# Substitutions in a nanobody designed against ThiS

The target was ThiS, a bacterial thiamine biosynthesis protein.

Target sequence: MHIICNGQQQEIKEETTLSSLLDSLKLRPDAVVAEVNKNIIDPDQYDTLLLQDGDRVELIRFVGGG

Starting nanobody: ELQLVESGGGLVQAGGSLTVSCAASGRLEDAYFTAWSRQAPGKERELVAGIDSDGNKWYADTVKGRFTISRDNAKNTLYLQMNSLKPEDTAMYYCAALDDDDDDGFLSEVYWGQGTQVTVSG

This is the structural model for those sequences.
């Protein structure tokens, strides 16, 4: 199935959780705010939220040049 | 360039409360996302709480129910109210702002403060 992650189409397996997506991108869940379809997702739901085909996911992280 | 200055840190007993503040040189409501992070000695910096431009809030599991983030747009100040503090909350607390929403979310410029120390003794 396909999602839009930070504006880019990405193919993922059926029954992929939000935490599995973060793992595949090598992102720590304690360093990322996830929005799915414009809803901020509580971190205690990252392990149980199943992504759906066509979901819009925004991953917000604080990294910087300074 | 946005400058961020934290204050309000200090020593507090376990179970106590403390509010830290982050004064900004510009309009915080114009930032895509603003947040508090913390770093304990020997650990990596971790995200604690955040608030978007619409006022939607995010909390790390370790602080949910104990901490409240808020923003006063008139004062350009971000707050973190910390209740039921534990020794493991001991860290340098940093204010951060994400200036712009980038399509990939990884290239946006992030502004950081210098930090304010919070020490929780048991």
């Amino acid at each position: 199935m396909h999602i839009i992650c930070n504006g880019q189409q990405q193919e993922i397996k059926e029954e992929t959780t939000l935490s599995s997506l973060l793992d595949s991108l090598k992102l720590r869940p304690d360093a990322v705010v996830a929005e799915v379809n414009k809803n901020i997702i509580d971190p205690d739901q990252y392990d149980t939220l199943l992504l759906q085909d066509g979901d819009r996911v925004e991953l917000i992280r604080f990294v910087g040049g300074g | 360039e946005l400058q961020l200055v934290e204050s309000g840190g200090g020593l507090v007993q376990a179970g106590g409360s403390l509010t830290v503040s982050c004064a900004a040189s510009g309009r915080l409501e114009d930032a895509y996302f603003t947040a508090w992070s913390r770093q304990a000695p020997g650990k990596e910096r971790e995200l604690v709480a955040g608030i978007d431009s619409d006022g939607n809030k995010w909390y790390a599991d370790t602080v949910k129910g104990r901490f409240t983030i808020s923003r006063d747009n008139a004062k350009n100040t971000l707050y973190l109210q910390m209740n039921s503090l534990k020794p493991e909350d001991t860290a340098m607390y940093y204010c951060a702002a994400l200036d712009d929403d980038d399509d990939d979310g990884f290239l946006s410029e992030v502004y950081w403060g210098q930090g304010t120390q919070v020490t929780v003794s048991g």

Residues are numbered sequentially along each chain, not by an antibody scheme. All structures and binding changes described here were predicted by computation, and none was measured.

In the starting model, the binder's Phe33, Ala35, Leu47, Ala96, Leu98, Val110 and Trp112 gathered around target Phe62. Trp58 in CDR2 covered a second patch, formed by target Val33, Ile40 and Pro43. From the framework, Glu44 paired with target Arg28, and Lys64 with target Asp42 and Asp44. This design was the first reference, meaning the best design so far, on which each variant was built.

## 1. K57T

Lys57 in CDR2 only grazed target Ile40. According to the prediction, the K57T variant bound about as well as the reference. Threonine made the same marginal contact, which probably explains the indifference, and it was not kept.

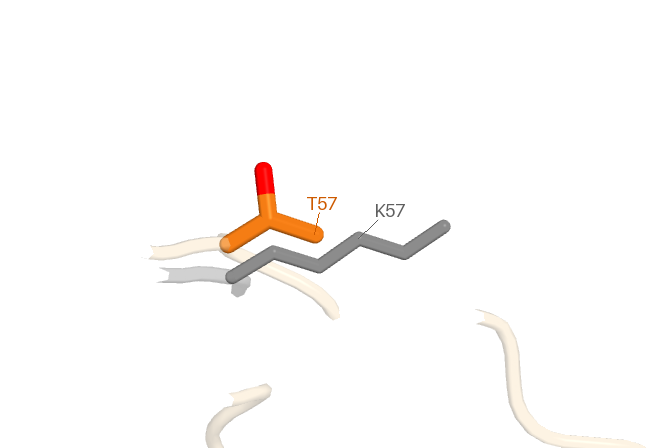
K57T, with the old side chain gray and the new one orange; target residues, blue in other close-ups, are too distant to appear. Dashes in these pictures mark polar contacts in a single prediction; the text goes by what most predictions agree on, which may be fewer bonds.

## 2. Y32L, D52E, N56Q, F106Y

Binder Tyr32 rested on target Ile60, and Phe106 on target Leu27 and Arg61. Asp52 lay near target Glu35, while Asn56 brushed target Ile40. The complex bearing these substitutions was predicted to be far looser than the reference. No reliable pose emerged, and the loss could not be assigned from this variant alone.

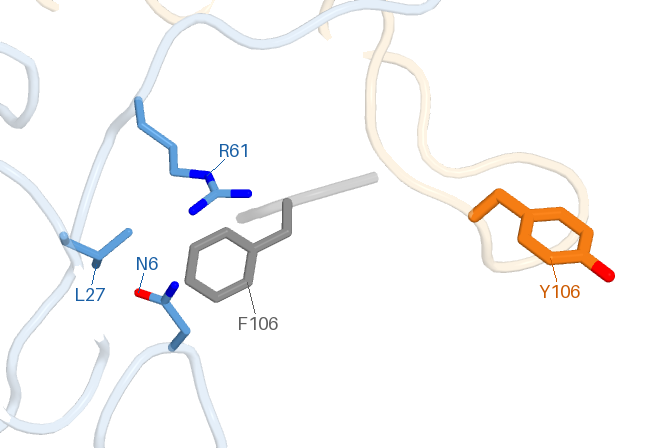
F106Y laid onto the reference pose, with target Asn6, Leu27 and Arg61.

## 3. W58I

Binder Trp58 lay against target Val33, Ile40 and Pro43 and hydrogen-bonded to target Tyr46. Placed in the reference, W58I seemed unfavorable to modelled binding. The pose was uncertain, but isoleucine has neither the broad ring nor its NH donor, so hydrophobicity alone was probably insufficient.

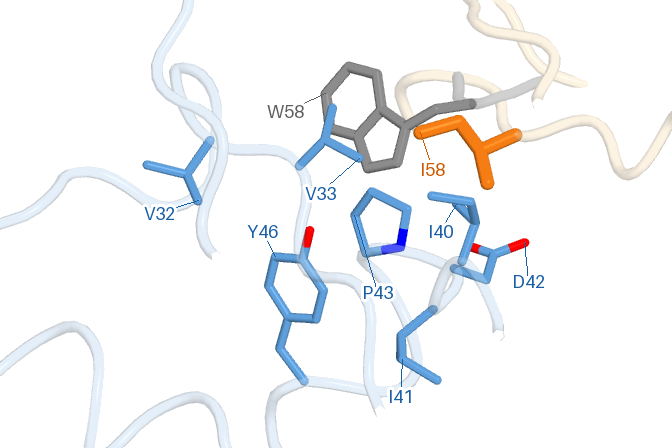
W58I among target Val33, Ile40, Pro43 and Tyr46.

## 4. D52E

Asp52 in CDR2 sat close to another acid, target Glu35. In simulations of the complex, the D52E variant was predicted to bind far less favorably than the reference. It had no dependable pose. The longer side chain may have crowded the site or brought the negative charges closer, and it could by itself account for the loss in variant 2.

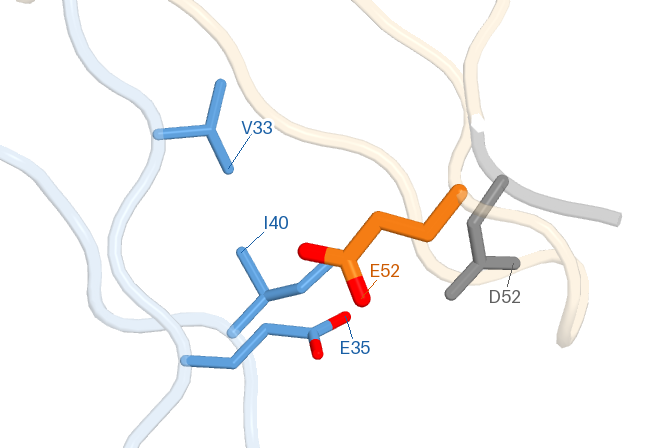
D52E laid onto the reference pose, with target Val33, Glu35 and Ile40.

## 5. F33Y, D52N, L98F, S108Y

Binder Phe33 contacted target Val33, Ile60 and Phe62, sharing the last with binder Leu98. Asp52 neighbored target Glu35, and Ser108 had no steady partner. The prediction had this variant binding worse than the reference. Its placement was unresolved. Added bulk around target Phe62 is one possible cause, though no substitution was isolated.

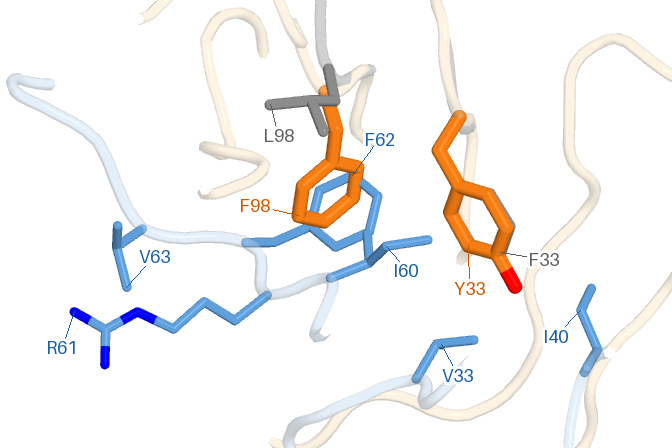
F33Y and L98F laid onto the reference pose, with target Val33, Ile60 and Phe62.

## 6. S108D

Ser108 in CDR3 made no lasting contact with the target. The computed complex bearing S108D was about as tight as the reference. Aspartate found no partner either. Binder Gly105 gained a backbone hydrogen bond to target Asn6 without evident benefit, and the substitution was dropped.

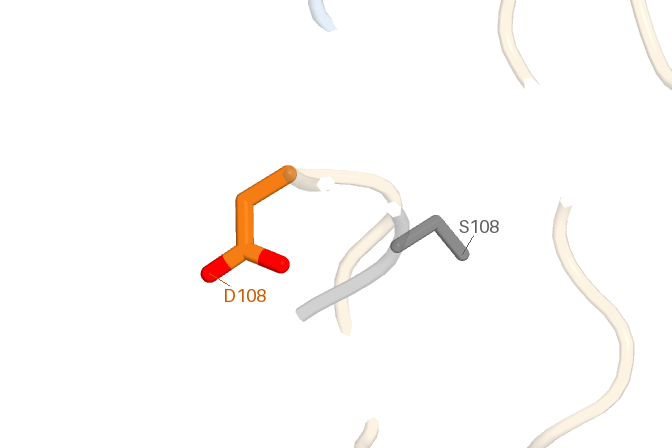
S108D, with the old binder laid onto the new pose and no target residue within range.

## 7. D101R, L107D, S108Y, V110I

In CDR3, Asp101, Leu107 and Ser108 had no steady contacts, while Val110 leaned on target Phe62. Together, these substitutions appeared favorable to predicted binding, and the variant became the reference.

Arg101 formed a salt bridge with target Glu58 and lay against target Asn6, hydrogen-bonding to its backbone. Asp107 paired with target Arg61, and Tyr108 hydrogen-bonded to target Glu58 while covering target Ile60. Binder Phe106 gained a backbone hydrogen bond to target Asn6, whereas Ile110 only skimmed target Arg61 and Phe62. The gain probably came from giving idle loop positions complementary partners, although individual shares could not be separated.

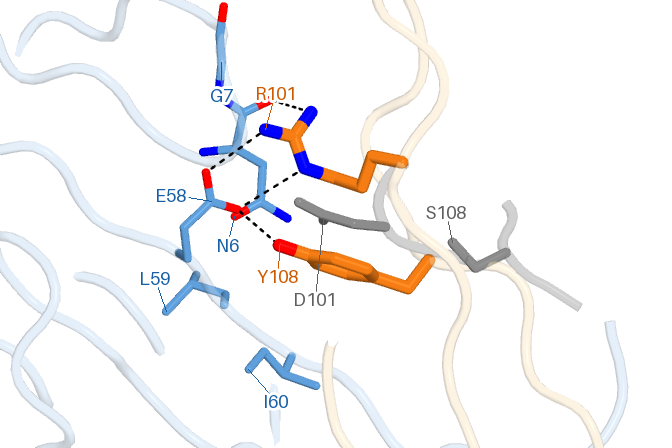
D101R and S108Y with target Asn6, Glu58 and Ile60.

## 8. A31I, D52N, R101E, D107E

Ala31 in CDR1 had no steady contact, and Asp52 now touched target Ile40 beside Glu35. Binder Arg101 and Asp107 paired with target Glu58 and Arg61. In simulations, this variant was predicted to bind less favorably than the reference.

Ile31 remained idle and Asn52 kept the packing, but both new glutamates lost contact, and Phe106 lost its backbone bond to target Asn6. Reversing the charge opposite target Glu58 plausibly helped to release the loop.

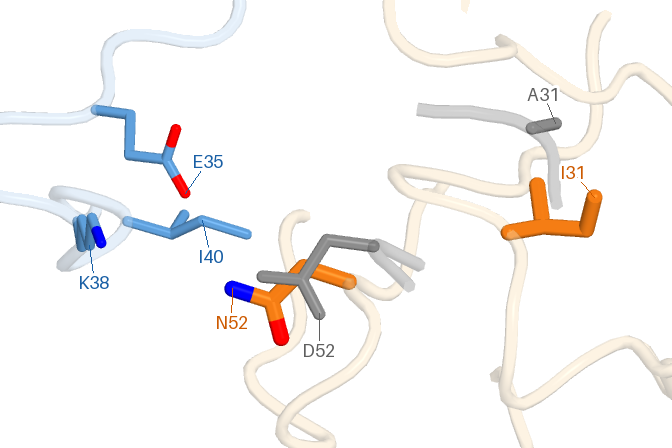
D52N and A31I, with target Glu35, Lys38 and Ile40.

## 9. F33M, W58L, R101H, D107Q

Binder Phe33 and Trp58 covered the hydrophobic surface around target Val33, while Arg101 and Asp107 supplied the CDR3 salt bridges. According to the prediction, the variant bound far worse than the reference. No pose could be trusted. Losing aromatic packing and charge pairing together may have compounded the damage.

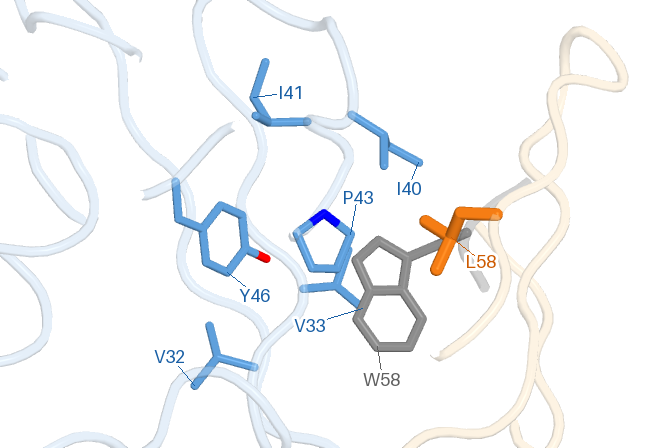
W58L with target Val33, Ile40, Pro43 and Tyr46.

## 10. W58F

Binder Trp58 still spanned target Val33, Ile40 and Pro43 and bonded to Tyr46. The complex bearing W58F was expected to be looser than the reference. Its geometry was uncertain, but phenylalanine is smaller and lacks a side-chain donor, suggesting that aromatic character alone could not replace tryptophan.

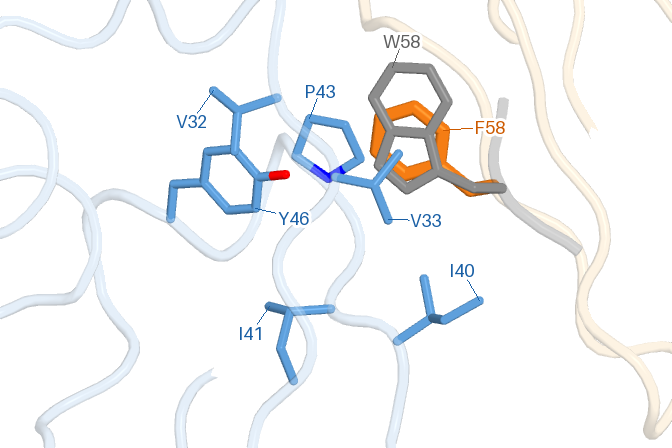
W58F beside target Val33, Ile40, Pro43 and Tyr46.

## 11. K57T

Binder Lys57 remained at the fringe of target Ile40. Placed in the updated reference, K57T seemed inconsequential for computed binding. Threonine again made only glancing contact, consistent with a peripheral position, and lysine was retained.

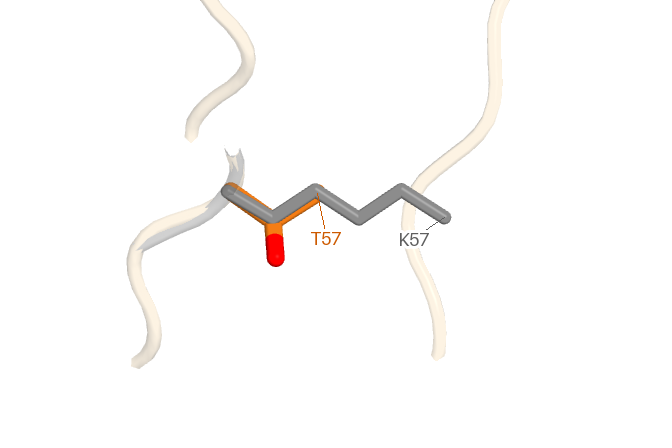
K57T, with no target residue near enough to draw.

## 12. W58L, Y59W, D104A, D107R

Binder Trp58 occupied its hydrophobic patch, and Asp107 paired with target Arg61. Tyr59 and Asp104 lightly touched target Pro43 and Gln8, respectively. In simulations, the variant's computed binding was far less favorable than that of the reference. It gave no reliable pose. A smaller residue at 58 and a positive charge facing target Arg61 were both plausible contributors.

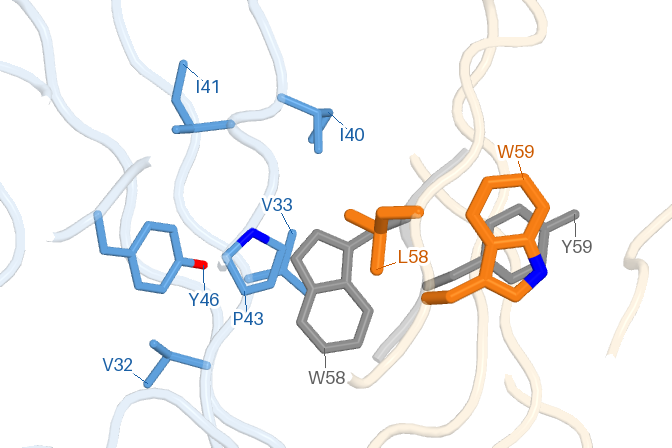
W58L and Y59W with target Val33, Ile40, Pro43 and Tyr46.

## 13. D52N

Binder Asp52 rested on target Ile40, near the like charge of Glu35. The D52N variant was predicted to bind worse than the reference. Yet Asn52 kept the packing and gained a hydrogen bond to target Glu35, so the contacts did not explain the result. An apparent charge conflict was evidently a poor guide here.

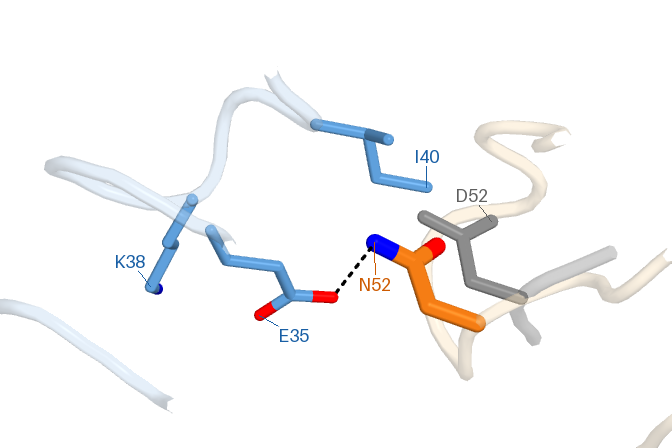
D52N with target Glu35, Lys38 and Ile40.

## 14. F106G

Phe106 in CDR3 lay against target Cys5, Asn6 and Arg61, with a backbone hydrogen bond to Asn6. The modelled complex bearing F106G was far looser than the reference. No clear pose remained. Glycine removes the ring and frees the backbone, which probably cost both packing and loop order.

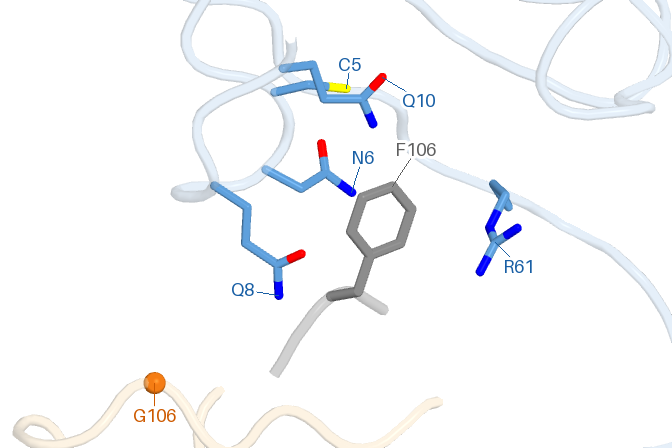
F106G laid onto the reference pose, with target Cys5, Asn6, Gln8 and Arg61.

## 15. Y32F, D52N, N56S, R101E

In this reference, binder Tyr32 hydrogen-bonded to target Glu35 and touched Ile60. Asp52 and Asn56 met target Ile40, and Arg101 engaged target Asn6 and Glu58. The set appeared strongly unfavorable to predicted binding. The pose was unresolved. D52N had been detrimental alone, and the missing hydroxyl and reversed charge may have deepened the loss.

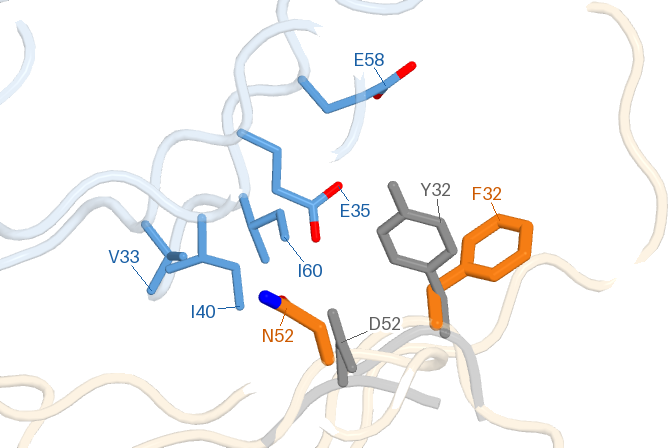
Y32F and D52N laid onto the reference pose, with target Glu35, Ile40 and Ile60.

## 16. W58Y, R101D, F106Y, D107E

Binder Trp58 held the patch around target Ile40, while Arg101, Phe106 and Asp107 tied CDR3 to target Asn6, Glu58 and Arg61. From simulations, this variant was expected to bind far less favorably than the reference. New contacts could not be assigned. Aspartate facing target Glu58 was a likely liability, though the more conservative substitutions could also have contributed.

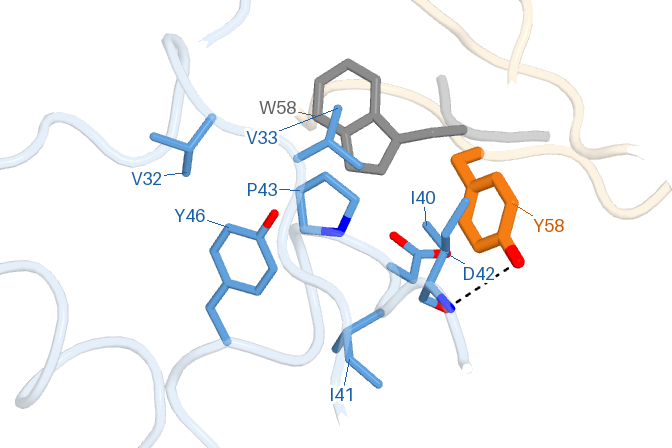
W58Y with target Val33, Ile40, Pro43 and Tyr46.

## 17. R101T

Binder Arg101 linked the backbone of target Asn6 with the carboxylate of target Glu58. According to the prediction, the R101T variant bound worse than the reference. Threonine made no steady contact. Binder Phe106 also lost its bond to target Asn6, and Asp107 its salt bridge to target Arg61, suggesting that arginine helped position the wider loop.

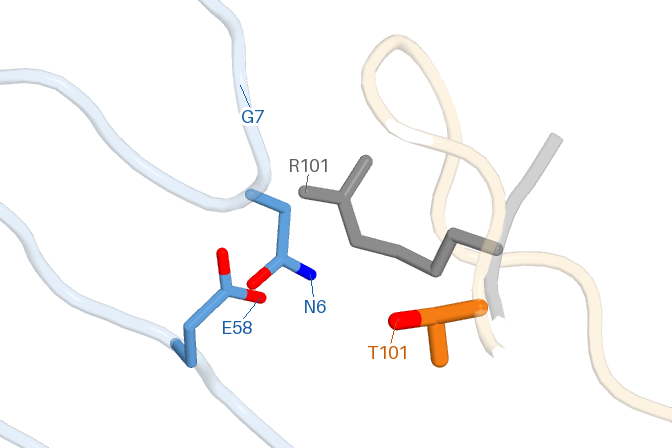
R101T with target Asn6, Gly7 and Glu58.

## 18. Y32K

Tyr32 in CDR1 hydrogen-bonded to target Glu35 and rested on target Ile60. The complex bearing Y32K was predicted to be far looser than the reference. No dependable pose was found. Lysine could in principle pair with the glutamate, but it probably could not replace the ring's packing.

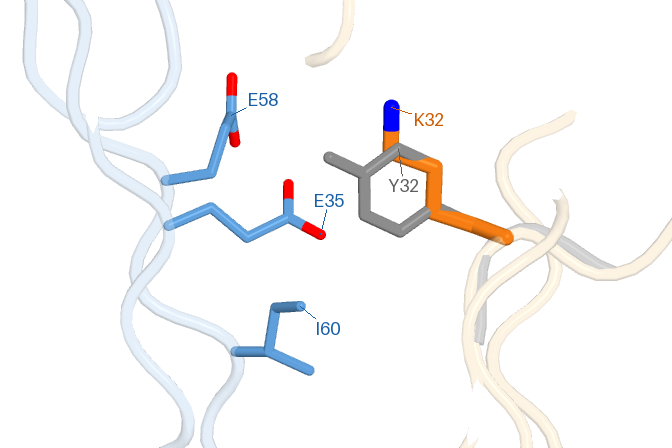
Y32K laid onto the reference pose, with target Glu35, Glu58 and Ile60.

## 19. L98A

Leu98 in CDR3 was among the residues enclosing target Phe62. Placed in the reference, L98A seemed strongly favorable to computed binding, and it was carried forward.

Ala98 still touched target Phe62, and new packing appeared elsewhere: binder Tyr32 on target Glu35, binder Glu46 on target Asp30, and binder Leu47 on target Val32. The smaller side chain may have let the target settle closer. That reading fits the loss in variant 5, which included the bulkier L98F.

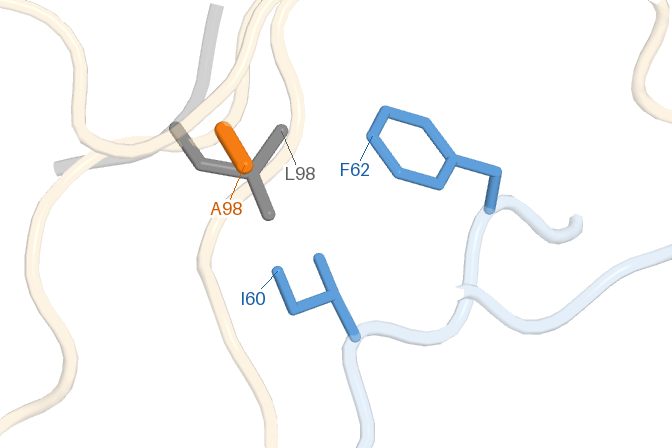
L98A with target Ile60 and Phe62.

## The final design

Variant 19 was the best overall, with far better predicted binding than the start and a confidently modelled interface. It carried L98A, D101R, L107D, S108Y and V110I, all in CDR3.

Final sequence: ELQLVESGGGLVQAGGSLTVSCAASGRLEDAYFTAWSRQAPGKERELVAGIDSDGNKWYADTVKGRFTISRDNAKNTLYLQMNSLKPEDTAMYYCAAADDRDDDGFDYEIYWGQGTQVTVSG

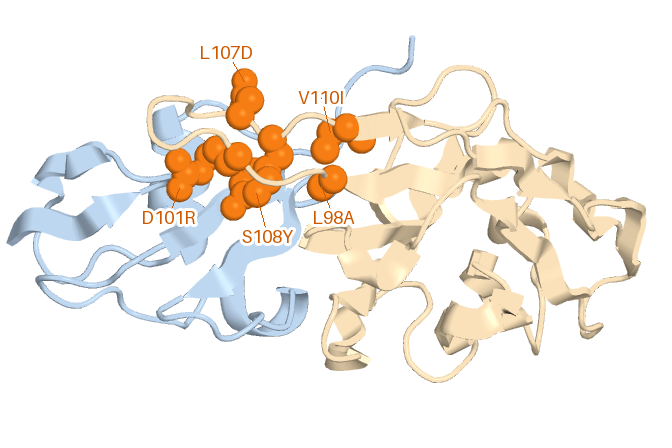
The final complex, with the target pale blue, the binder pale orange and the substituted side chains as orange spheres.

## What the predictions favor against ThiS

The predictions favored a hydrophobic pocket with room for target Phe62, lined by binder Phe33, Leu47, Ile110 and Trp112 and by alanines at 35, 96 and 98. Elsewhere they favored large aromatics: Trp58 over target Val33, Ile40 and Pro43, Tyr32 between target Glu35 and Ile60, and Phe106 against target Cys5 and Asn6. In CDR3, the preferred arrangement set Arg101 against target Glu58 and Asn6, Asp107 against target Arg61, and Tyr108 against target Glu58 and Ile60. Of these last three, only Arg101 was supported by a single substitution.

The predictions argued against bulk at binder position 98, smaller residues at 58, loss of the rings at 32 or 106, and a short or acidic residue at 101. At 52 they preferred aspartate to both glutamate and asparagine, despite its acidic neighbor on the target.